# Fitting a minibinder to a DUF669 protein

A histidine on a surface loop marks the binding site of this target, a DUF669 domain-containing protein from Bacillaceae. Its ring offers both a flat face for packing and nitrogens for hydrogen bonding. All structures and outcomes below come from computation, and none has been measured experimentally.

Target sequence: MGEFDDIHMKFQELEDGRYIVRIEGFKREKTVHQTKPIRWDLKLMNESPLILPVKFSHIETNAGFQILMRELKNLGFSKPRSAKEFEEVMADLLGSIVEVSLTTTNKEEGYRELRFLRRLY

Starting binder, 92 residues: SVFDELAEVLEELGALTEEEEEALERAERAYERRKRAVERGEETSDAEYDKLLKKLIKVLDKAFDLFSDEDEDIQYRFARLIDHLLDPFYYQ

The two are predicted to dock like this:
């Protein structure tokens, strides 16, 4: 019984799976917890009105840094050897069309993560 | 919880000691106490919790190097759990 069936899409979330996105940008932002992750600006390259979760890369930890380096390798970039090289790799990523995976990493909290899988263009 | 999932990952890798398990349980109780206080609008500083959490994150982060030969998905999951301890508003 759907007096409100026409707004159904407003309550939907993207399902876990793979998506094609364009990397629109990135910005290093200080959080309320005093961390400085990279916040990615990703645009879903389909016609869905649904919104991607925000991707963060927490590069201040060894674990977060190594995961980002693996993601960059997946996108075709050798591990940068300096901060300057890292900046050049990040700049080269702008405008790239990439495949990401969307997964749920904590079932109880419902935390969702995006991982860069490969570069298409 | 994030703490339970971290314990599961460490146990699967054979890296969980009894002392570490107890430390994770202490940190979890303190985390939940602080989370509930923040949800009630009570901005409270808990220096003991902050110190516990920072030390725990350092230990977990250093332990990440022990996973270099493990399945990529397990490594990614572990790293993401550390991120959730660092910055619990991922899904705000």
């Amino acid at each position: 019984m759907g007096e409100f069936d026409d707004i159904h899409m407003k309550f939907q979330e993207l399902e876990d799976g793979r998506y094609i996105v364009r990397i629109e940008g990135f910005k290093r932002e200080k959080t309320v917890h005093q961390t400085k992750p990279i916040r990615w600006d990703l645009k879903l390259m389909n016609e869905s009105p649904l919104i991607l979760p925000v991707k963060f890369s927490h590069i201040e930890t060894n674990a977060g840094f190594q995961i980002l380096m693996r993601e960059l390798k997946n996108l075709g970039f050798s591990k940068p050897r300096s901060a300057k090289e890292f900046e050049e790799v990040m700049a080269d990523l702008l405008g790239s069309i990439v495949e990401v995976s969307l997964t749920t990493t904590n079932k109880e909290e419902g935390y969702r993560e995006l991982r860069f899988l490969r570069r298409l263009y | 919880s994030v703490f339970d999932e971290l314990a599961e990952v460490l146990e699967e890798l054979g890296a969980l000691t009894e002392e570490e398990e107890e430390a994770l349980e202490r940190a979890e109780r303190a985390y939940e106490r602080r989370k509930r206080a923040v949800e009630r609008g009570e901005e409270t500083s808990d220096a003991e919790y902050d110190k516990l959490l920072k030390k725990l994150i350092k230990v977990l982060d250093k332990a990440f190097d022990l996973f270099s030969d493990e399945d990529e998905d397990i490594q990614y999951r572990f790293a993401r759990l550390i991120d959730h301890l660092l910055d619990p508003f991922y899904y705000q």

That histidine, target His33, begins beside the binder's C-terminal loop. Binder helices 3 and 4 meet the target helix bearing Asn62, Ala63 and Ile67, and helix 4 also reaches target His58, Tyr111, Glu113 and Arg115. Each step changes the best binder so far, called the incumbent, and is judged against it.

## Step 1

What does D83W+P88L do to helix 4 and the following loop?

Result: The pair is predicted to be deleterious and is dropped. Binder Asp83 rests against target His58, whereas tryptophan spreads across a patch including target Phe56, His58, Ile67 and Arg115. Leucine gives up the proline's contact with target His33. The binder shifts and loses hydrogen bonds to target Asn106 and Glu108, so the broader packing may come at a cost elsewhere.

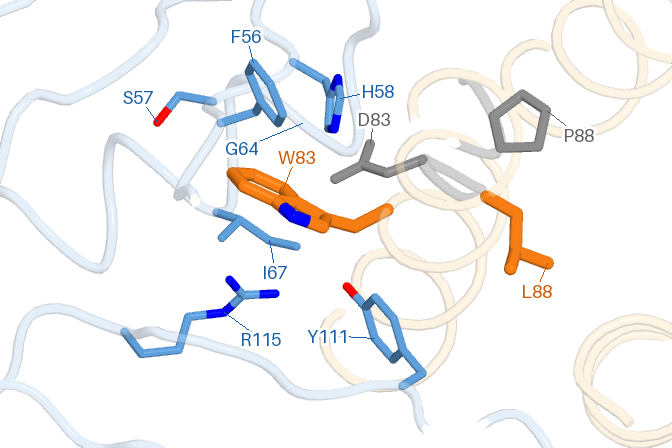
D83W+P88L, with old side chains in gray, new ones in orange, and target residues including Phe56, His58 and Ile67 in blue. Here and below, any dashes link polar atoms that lie close in one sampled model; the text goes by what most predictions agree on, which may be fewer bonds.

## Step 2

How does L86Y+Y91I fare in the same region?

Result: It underperforms badly in silico and is discarded. Binder Leu86 lies against target Thr35 and His58, and binder Tyr91 against target Tyr111. The variant cannot be placed reliably, so crowding at 86 and lost aromatic packing at 91 are only possibilities.

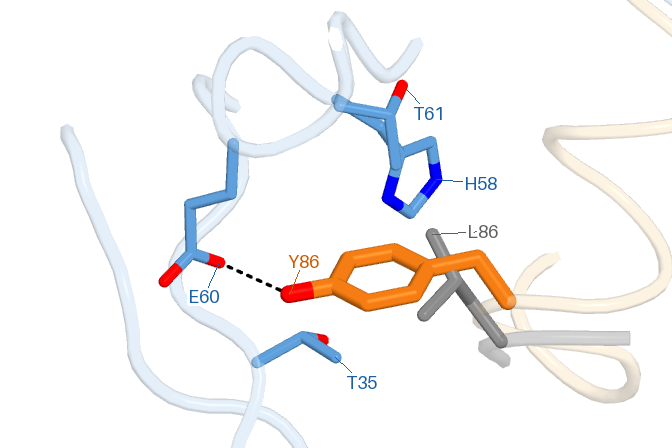
L86Y beside target Thr35, His58, Glu60 and Thr61.

## Step 3

What follows from replacing two tyrosines through Y76W+Y90N?

Result: The pair is predicted to be neutral, and the incumbent stays. In helix 4, tryptophan keeps the packing against target Ile67 and Arg115 and adds Glu71, but lacks the tyrosine's hydrogen bond to the backbone of target Leu114. In the loop, asparagine still meets target Phe56. Gains and losses may cancel.

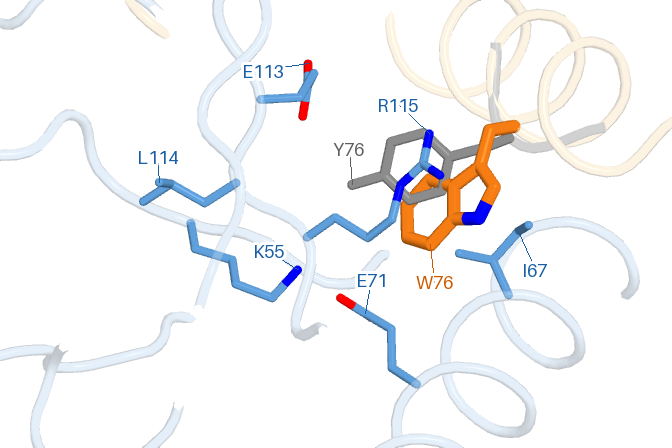
Y76W among target Ile67, Glu71, Leu114 and Arg115.

## Step 4

How do the smaller residues of D83G+Y90L compare?

Result: This variant underperforms in silico and is set aside. Leucine reaches target Thr31 and Pro37 as well as Phe56, but glycine hardly contacts target His58, and binder Pro88 leaves target His33. Glycine also tends to destabilize helices, which could outweigh the added loop packing.

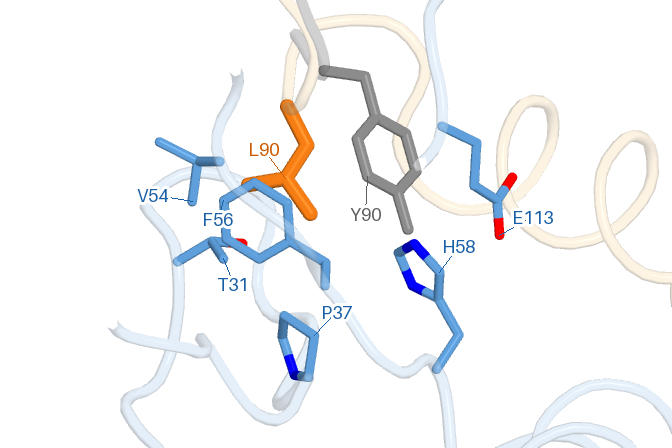
Y90L near target Thr31, Pro37 and Phe56.

## Step 5

What comes of two conservative changes, K35R+Y90F?

Result: Together they are predicted to be deleterious, and neither is kept. In helix 2, binder Lys35 forms a salt bridge with target Glu109, while arginine finds no lasting partner. Phenylalanine meets target Phe56 as tyrosine does. The missing salt bridge is the likelier cause, although the changes are not tested separately.

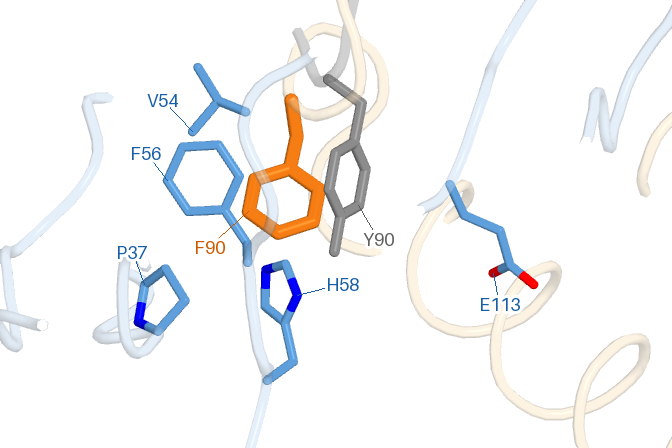
Y90F with target Pro37, Val54 and Phe56.

## Step 6

Where does L86Q+Y90L stand against the incumbent?

Result: It outperforms in silico and becomes the incumbent. Glutamine only skims target Thr35 and His58, where leucine was packed. Binder Leu90 adds target Thr31 to the Phe56 contact, and binder His84 and Tyr91 now reach target Glu113. Y90L also appears in step 4, so its companion change evidently matters. Glutamine may suit these polar surroundings, but neither change earns sole credit.

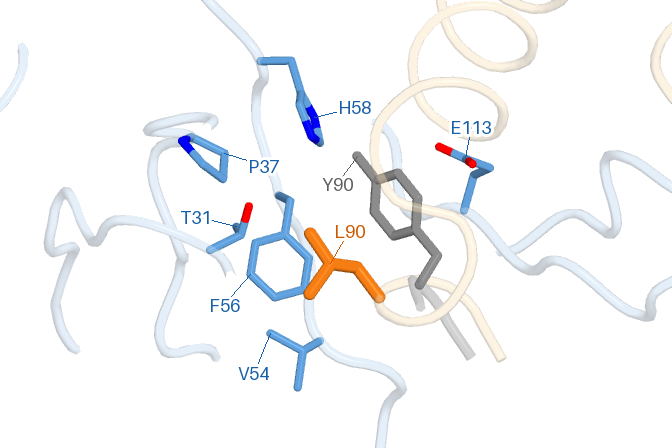
Y90L beside target Thr31, Phe56 and Glu113.

## Step 7

What is the effect of S1Y+Y76I, at the N-terminus and in helix 4?

Result: The pair is predicted to be strongly deleterious and is rejected. Binder Tyr1 trades a backbone hydrogen bond with target Glu108 for packing against Glu109. Binder Ile76 retains target Ile67 and Arg115 but loses Glu71, and the salt bridge from binder Asp73 to target Arg115 disappears. Since tryptophan is tolerated in step 3, position 76 may prefer a large aromatic ring.

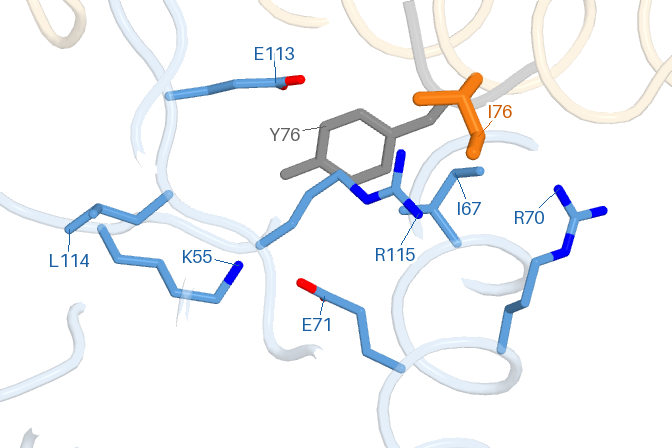
Y76I among target Ile67, Glu71 and Arg115.

## Step 8

What happens when F89E puts a charge in the C-terminal loop?

Result: The change is predicted to be beneficial and is carried forward. Phenylalanine leans on target His33, whereas glutamate has no stable target contact. The binder repositions, and its Asp50 and Lys54 hydrogen-bond to target His33, the latter through the histidine's backbone. Removing the ring may free this loop for helix 3, though some packing on target Ile67 and the Arg115 salt bridge are lost.

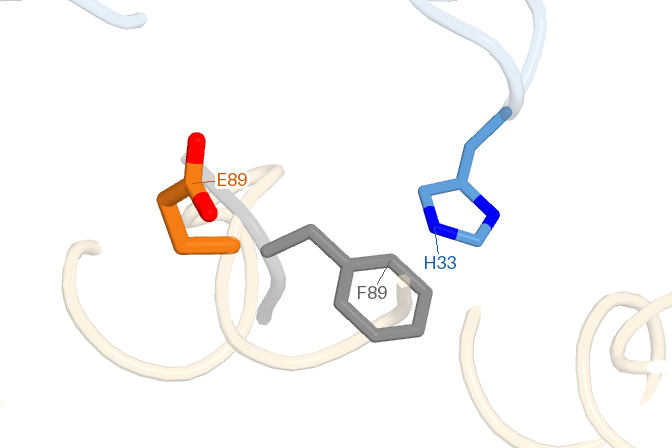
F89E next to target His33.

## Step 9

How does the design respond to I74T+D87N?

Result: It underperforms by a wide margin in silico, so the incumbent stays. Position 74 in helix 4 has no consistent target contact either way. In the loop, Asp87's packing against target Tyr111 gives way to asparagine hydrogen bonds with target Thr31 and Thr35. The binder moves and helix 3 loses its bonds to target His33. Threonine might also weaken the binder's fold, so the cause is unresolved.

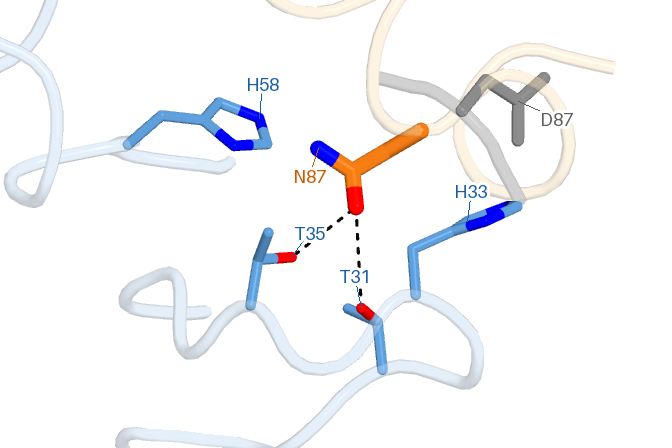
D87N near target Thr31, His33, Thr35 and His58, with the old binder laid onto the new pose.

## Step 10

Does R40G, in helix 2, make a difference?

Result: It is predicted to be neutral and is not adopted. Neither residue holds on to the target. Even so, the binder shifts, losing the helix 3 bonds to target His33 and regaining the salt bridge to target Arg115. Different contact patterns can apparently serve about equally well.

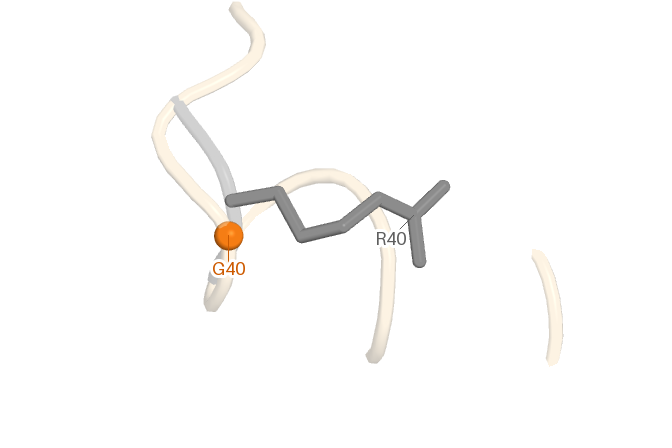
R40G, with the old binder laid onto the new pose and no target residue close enough to draw.

## Step 11

What does Q75N+Q86H do in helix 4?

Result: It underperforms severely in silico and is dropped. Binder Gln75 only grazes target Gln66, while binder Gln86 sits against target His58 and hydrogen-bonds to Thr61. That makes 86 the more natural suspect, but no trustworthy arrangement of the variant emerges to confirm it.

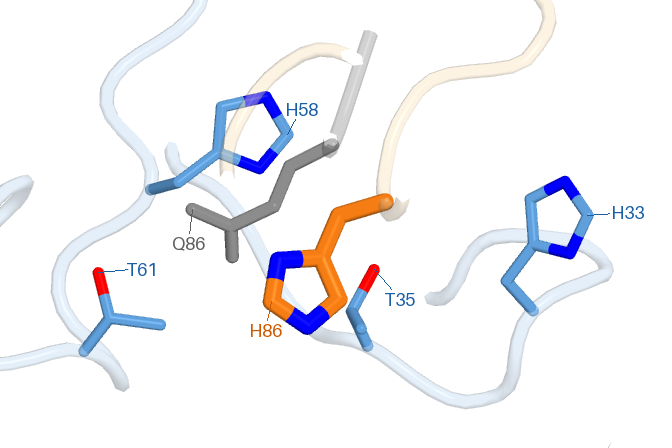
Q86H beside target His33, Thr35, His58 and Thr61.

## Step 12

How does P88W fare in the C-terminal loop?

Result: The change is predicted to be deleterious, and proline stays. Proline now nestles against target Thr31 and Phe56, whereas tryptophan merely brushes target His33 and Tyr111 as the binder shifts. Together with the leucine variant in step 1, this suggests that a compact, rigid residue suits the position.

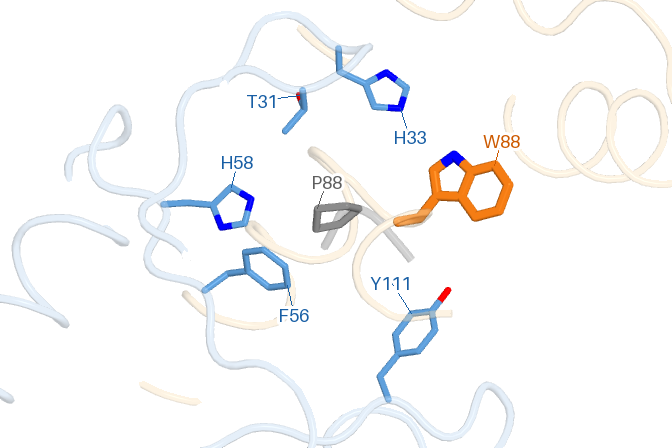
P88W with target Thr31, His33, Phe56 and Tyr111.

## Step 13

What follows from E5D+D61V, in helices 1 and 3?

Result: The pair is predicted to be highly deleterious and is discarded. Binder Glu5 hydrogen-bonds to target Asn106, and binder Asp61 to the backbone of target Asn62 and Ala63. A carboxylate suits the exposed amides at the start of a helix, and valine cannot replace it there. The shorter Asp5 might also miss its partner. Both explanations are tentative because the variant's placement is uncertain.

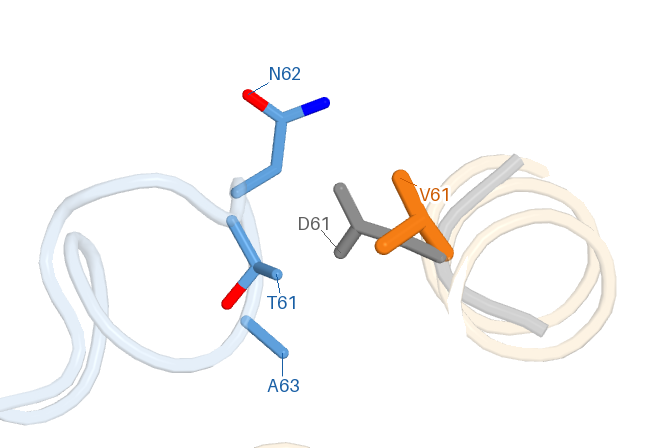
D61V near target Thr61, Asn62 and Ala63, with the variant laid onto the earlier design's pose.

## Step 14

How does F64M+R80Y, in helices 3 and 4, compare?

Result: It falls far short of the incumbent in silico and is rejected. Binder Phe64 covers target Asn62, Ala63 and Gln66, of which methionine keeps only Ala63. Tyrosine at 80 packs against target Ile67 and Arg115 but forfeits arginine's salt bridge to target Glu113. Either loss could matter, as could the vanished hydrogen bond to target Asn106.

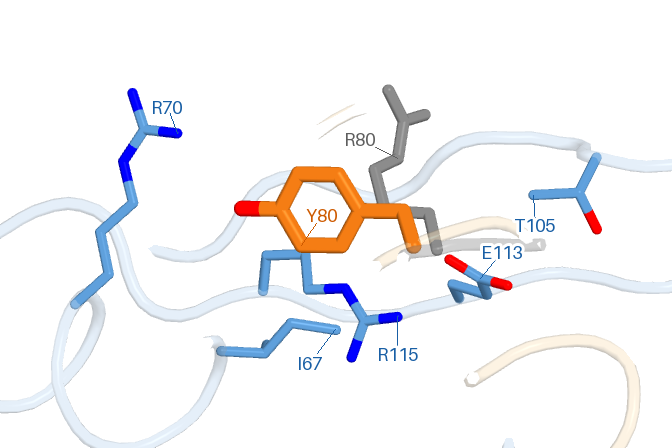
R80Y among target Ile67, Glu113 and Arg115.

## Step 15

What happens when Q86E turns an amide into an acid?

Result: The change is predicted to be strongly deleterious, so glutamine stays. Glutamate lies against target Thr35 instead of engaging His58 and Thr61, and binder Asp50 loses its bond to target His33. The two side chains are similar in size, which points to charge, perhaps repulsion from target Glu60 or the binder's own nearby acids.

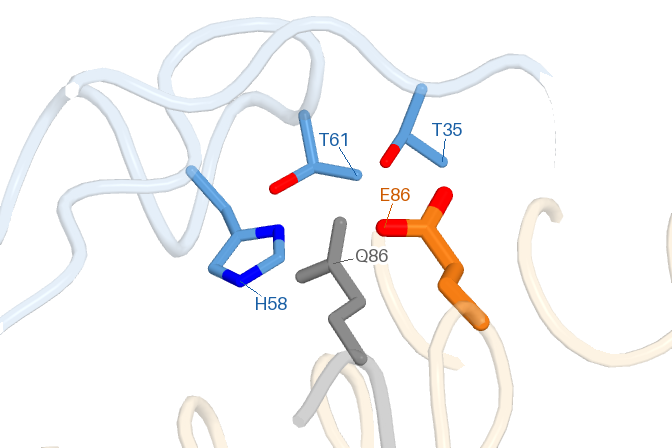
Q86E beside target Thr35, His58 and Thr61.

## Step 16

What is the effect of trimming a helix 3 side chain with I57V?

Result: It is predicted to be neutral, and the incumbent stands. Both residues make only glancing contact with target Thr61. Binder Tyr76 regains target Ile67, while binder Lys54 and Gln86 lose their hydrogen bonds to the target, suggesting that neither bond is essential.

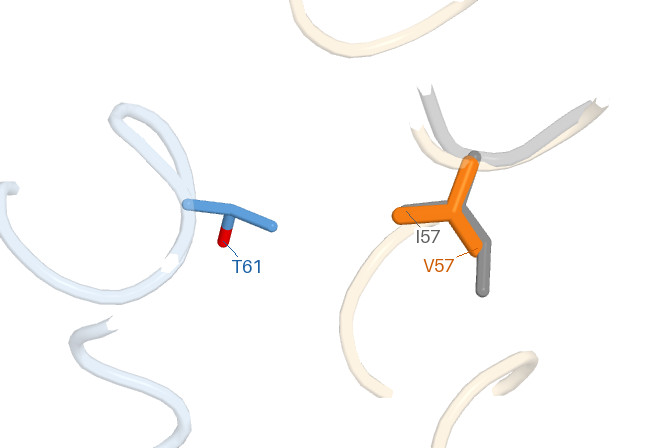
I57V next to target Thr61.

## Step 17

What does D50E+D65N do along helix 3?

Result: The pair outperforms in silico and is adopted. Glutamate keeps aspartate's packing and hydrogen bond with target His33. Binder Asp65 scarcely reaches target Asn62, whereas asparagine, able to both donate and accept, packs and hydrogen-bonds there. This plausibly helps, though it is not isolated from D50E. The bonds from binder Lys54 and Gln86 again disappear.

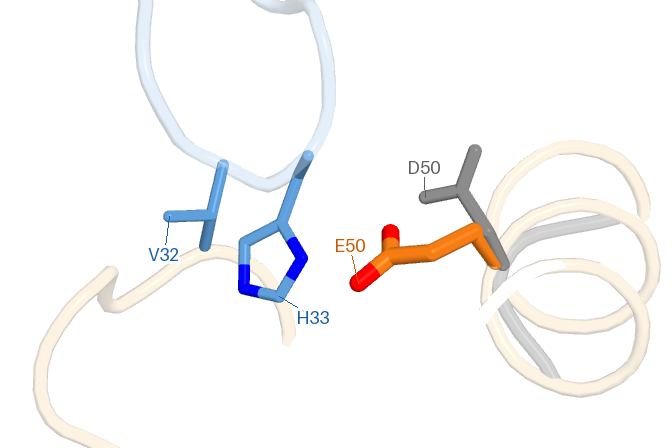
D50E beside target Val32 and His33.

## What this target wants

The best design is that of step 17: SVFDELAEVLEELGALTEEEEEALERAERAYERRKRAVERGEETSDAEYEKLLKKLIKVLDKAFNLFSDEDEDIQYRFARLIDHLQDPELYQ

It carries D50E+D65N+L86Q+F89E+Y90L, far outperforms the start in silico, and has a confidently predicted interface.

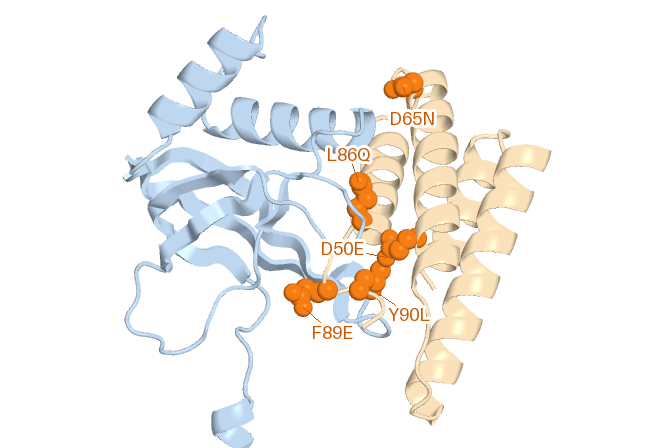
The whole final complex, with the target pale blue, the binder pale orange and side chains that differ from the start as orange spheres.

On helix 3, the predictions favor an acid at 50 facing target His33, Asp61 at the start of the target helix, the broad ring of Phe64 over that helix, and an amide at 65 for target Asn62. On helix 1, Glu5 supplies a hydrogen bond to target Asn106.

On helix 4, they favor a large aromatic at 76 against target Ile67, along with complementary charges: binder Arg80 for target Glu113 and binder Asp83 for target Arg115. Neutral glutamine suits position 86 beside target His58. In the binder's loop, the preferred design keeps Asp87 against target Tyr111 and Pro88 against target Thr31 and Phe56, with glutamate at 89 and leucine at 90.

The clearest things to avoid, judging by single changes, are glutamate at 86, tryptophan at 88 and phenylalanine at 89. Paired changes argue more tentatively against rings at 86, glycine or tryptophan at 83, and removing the charges at 61, 80 or 87.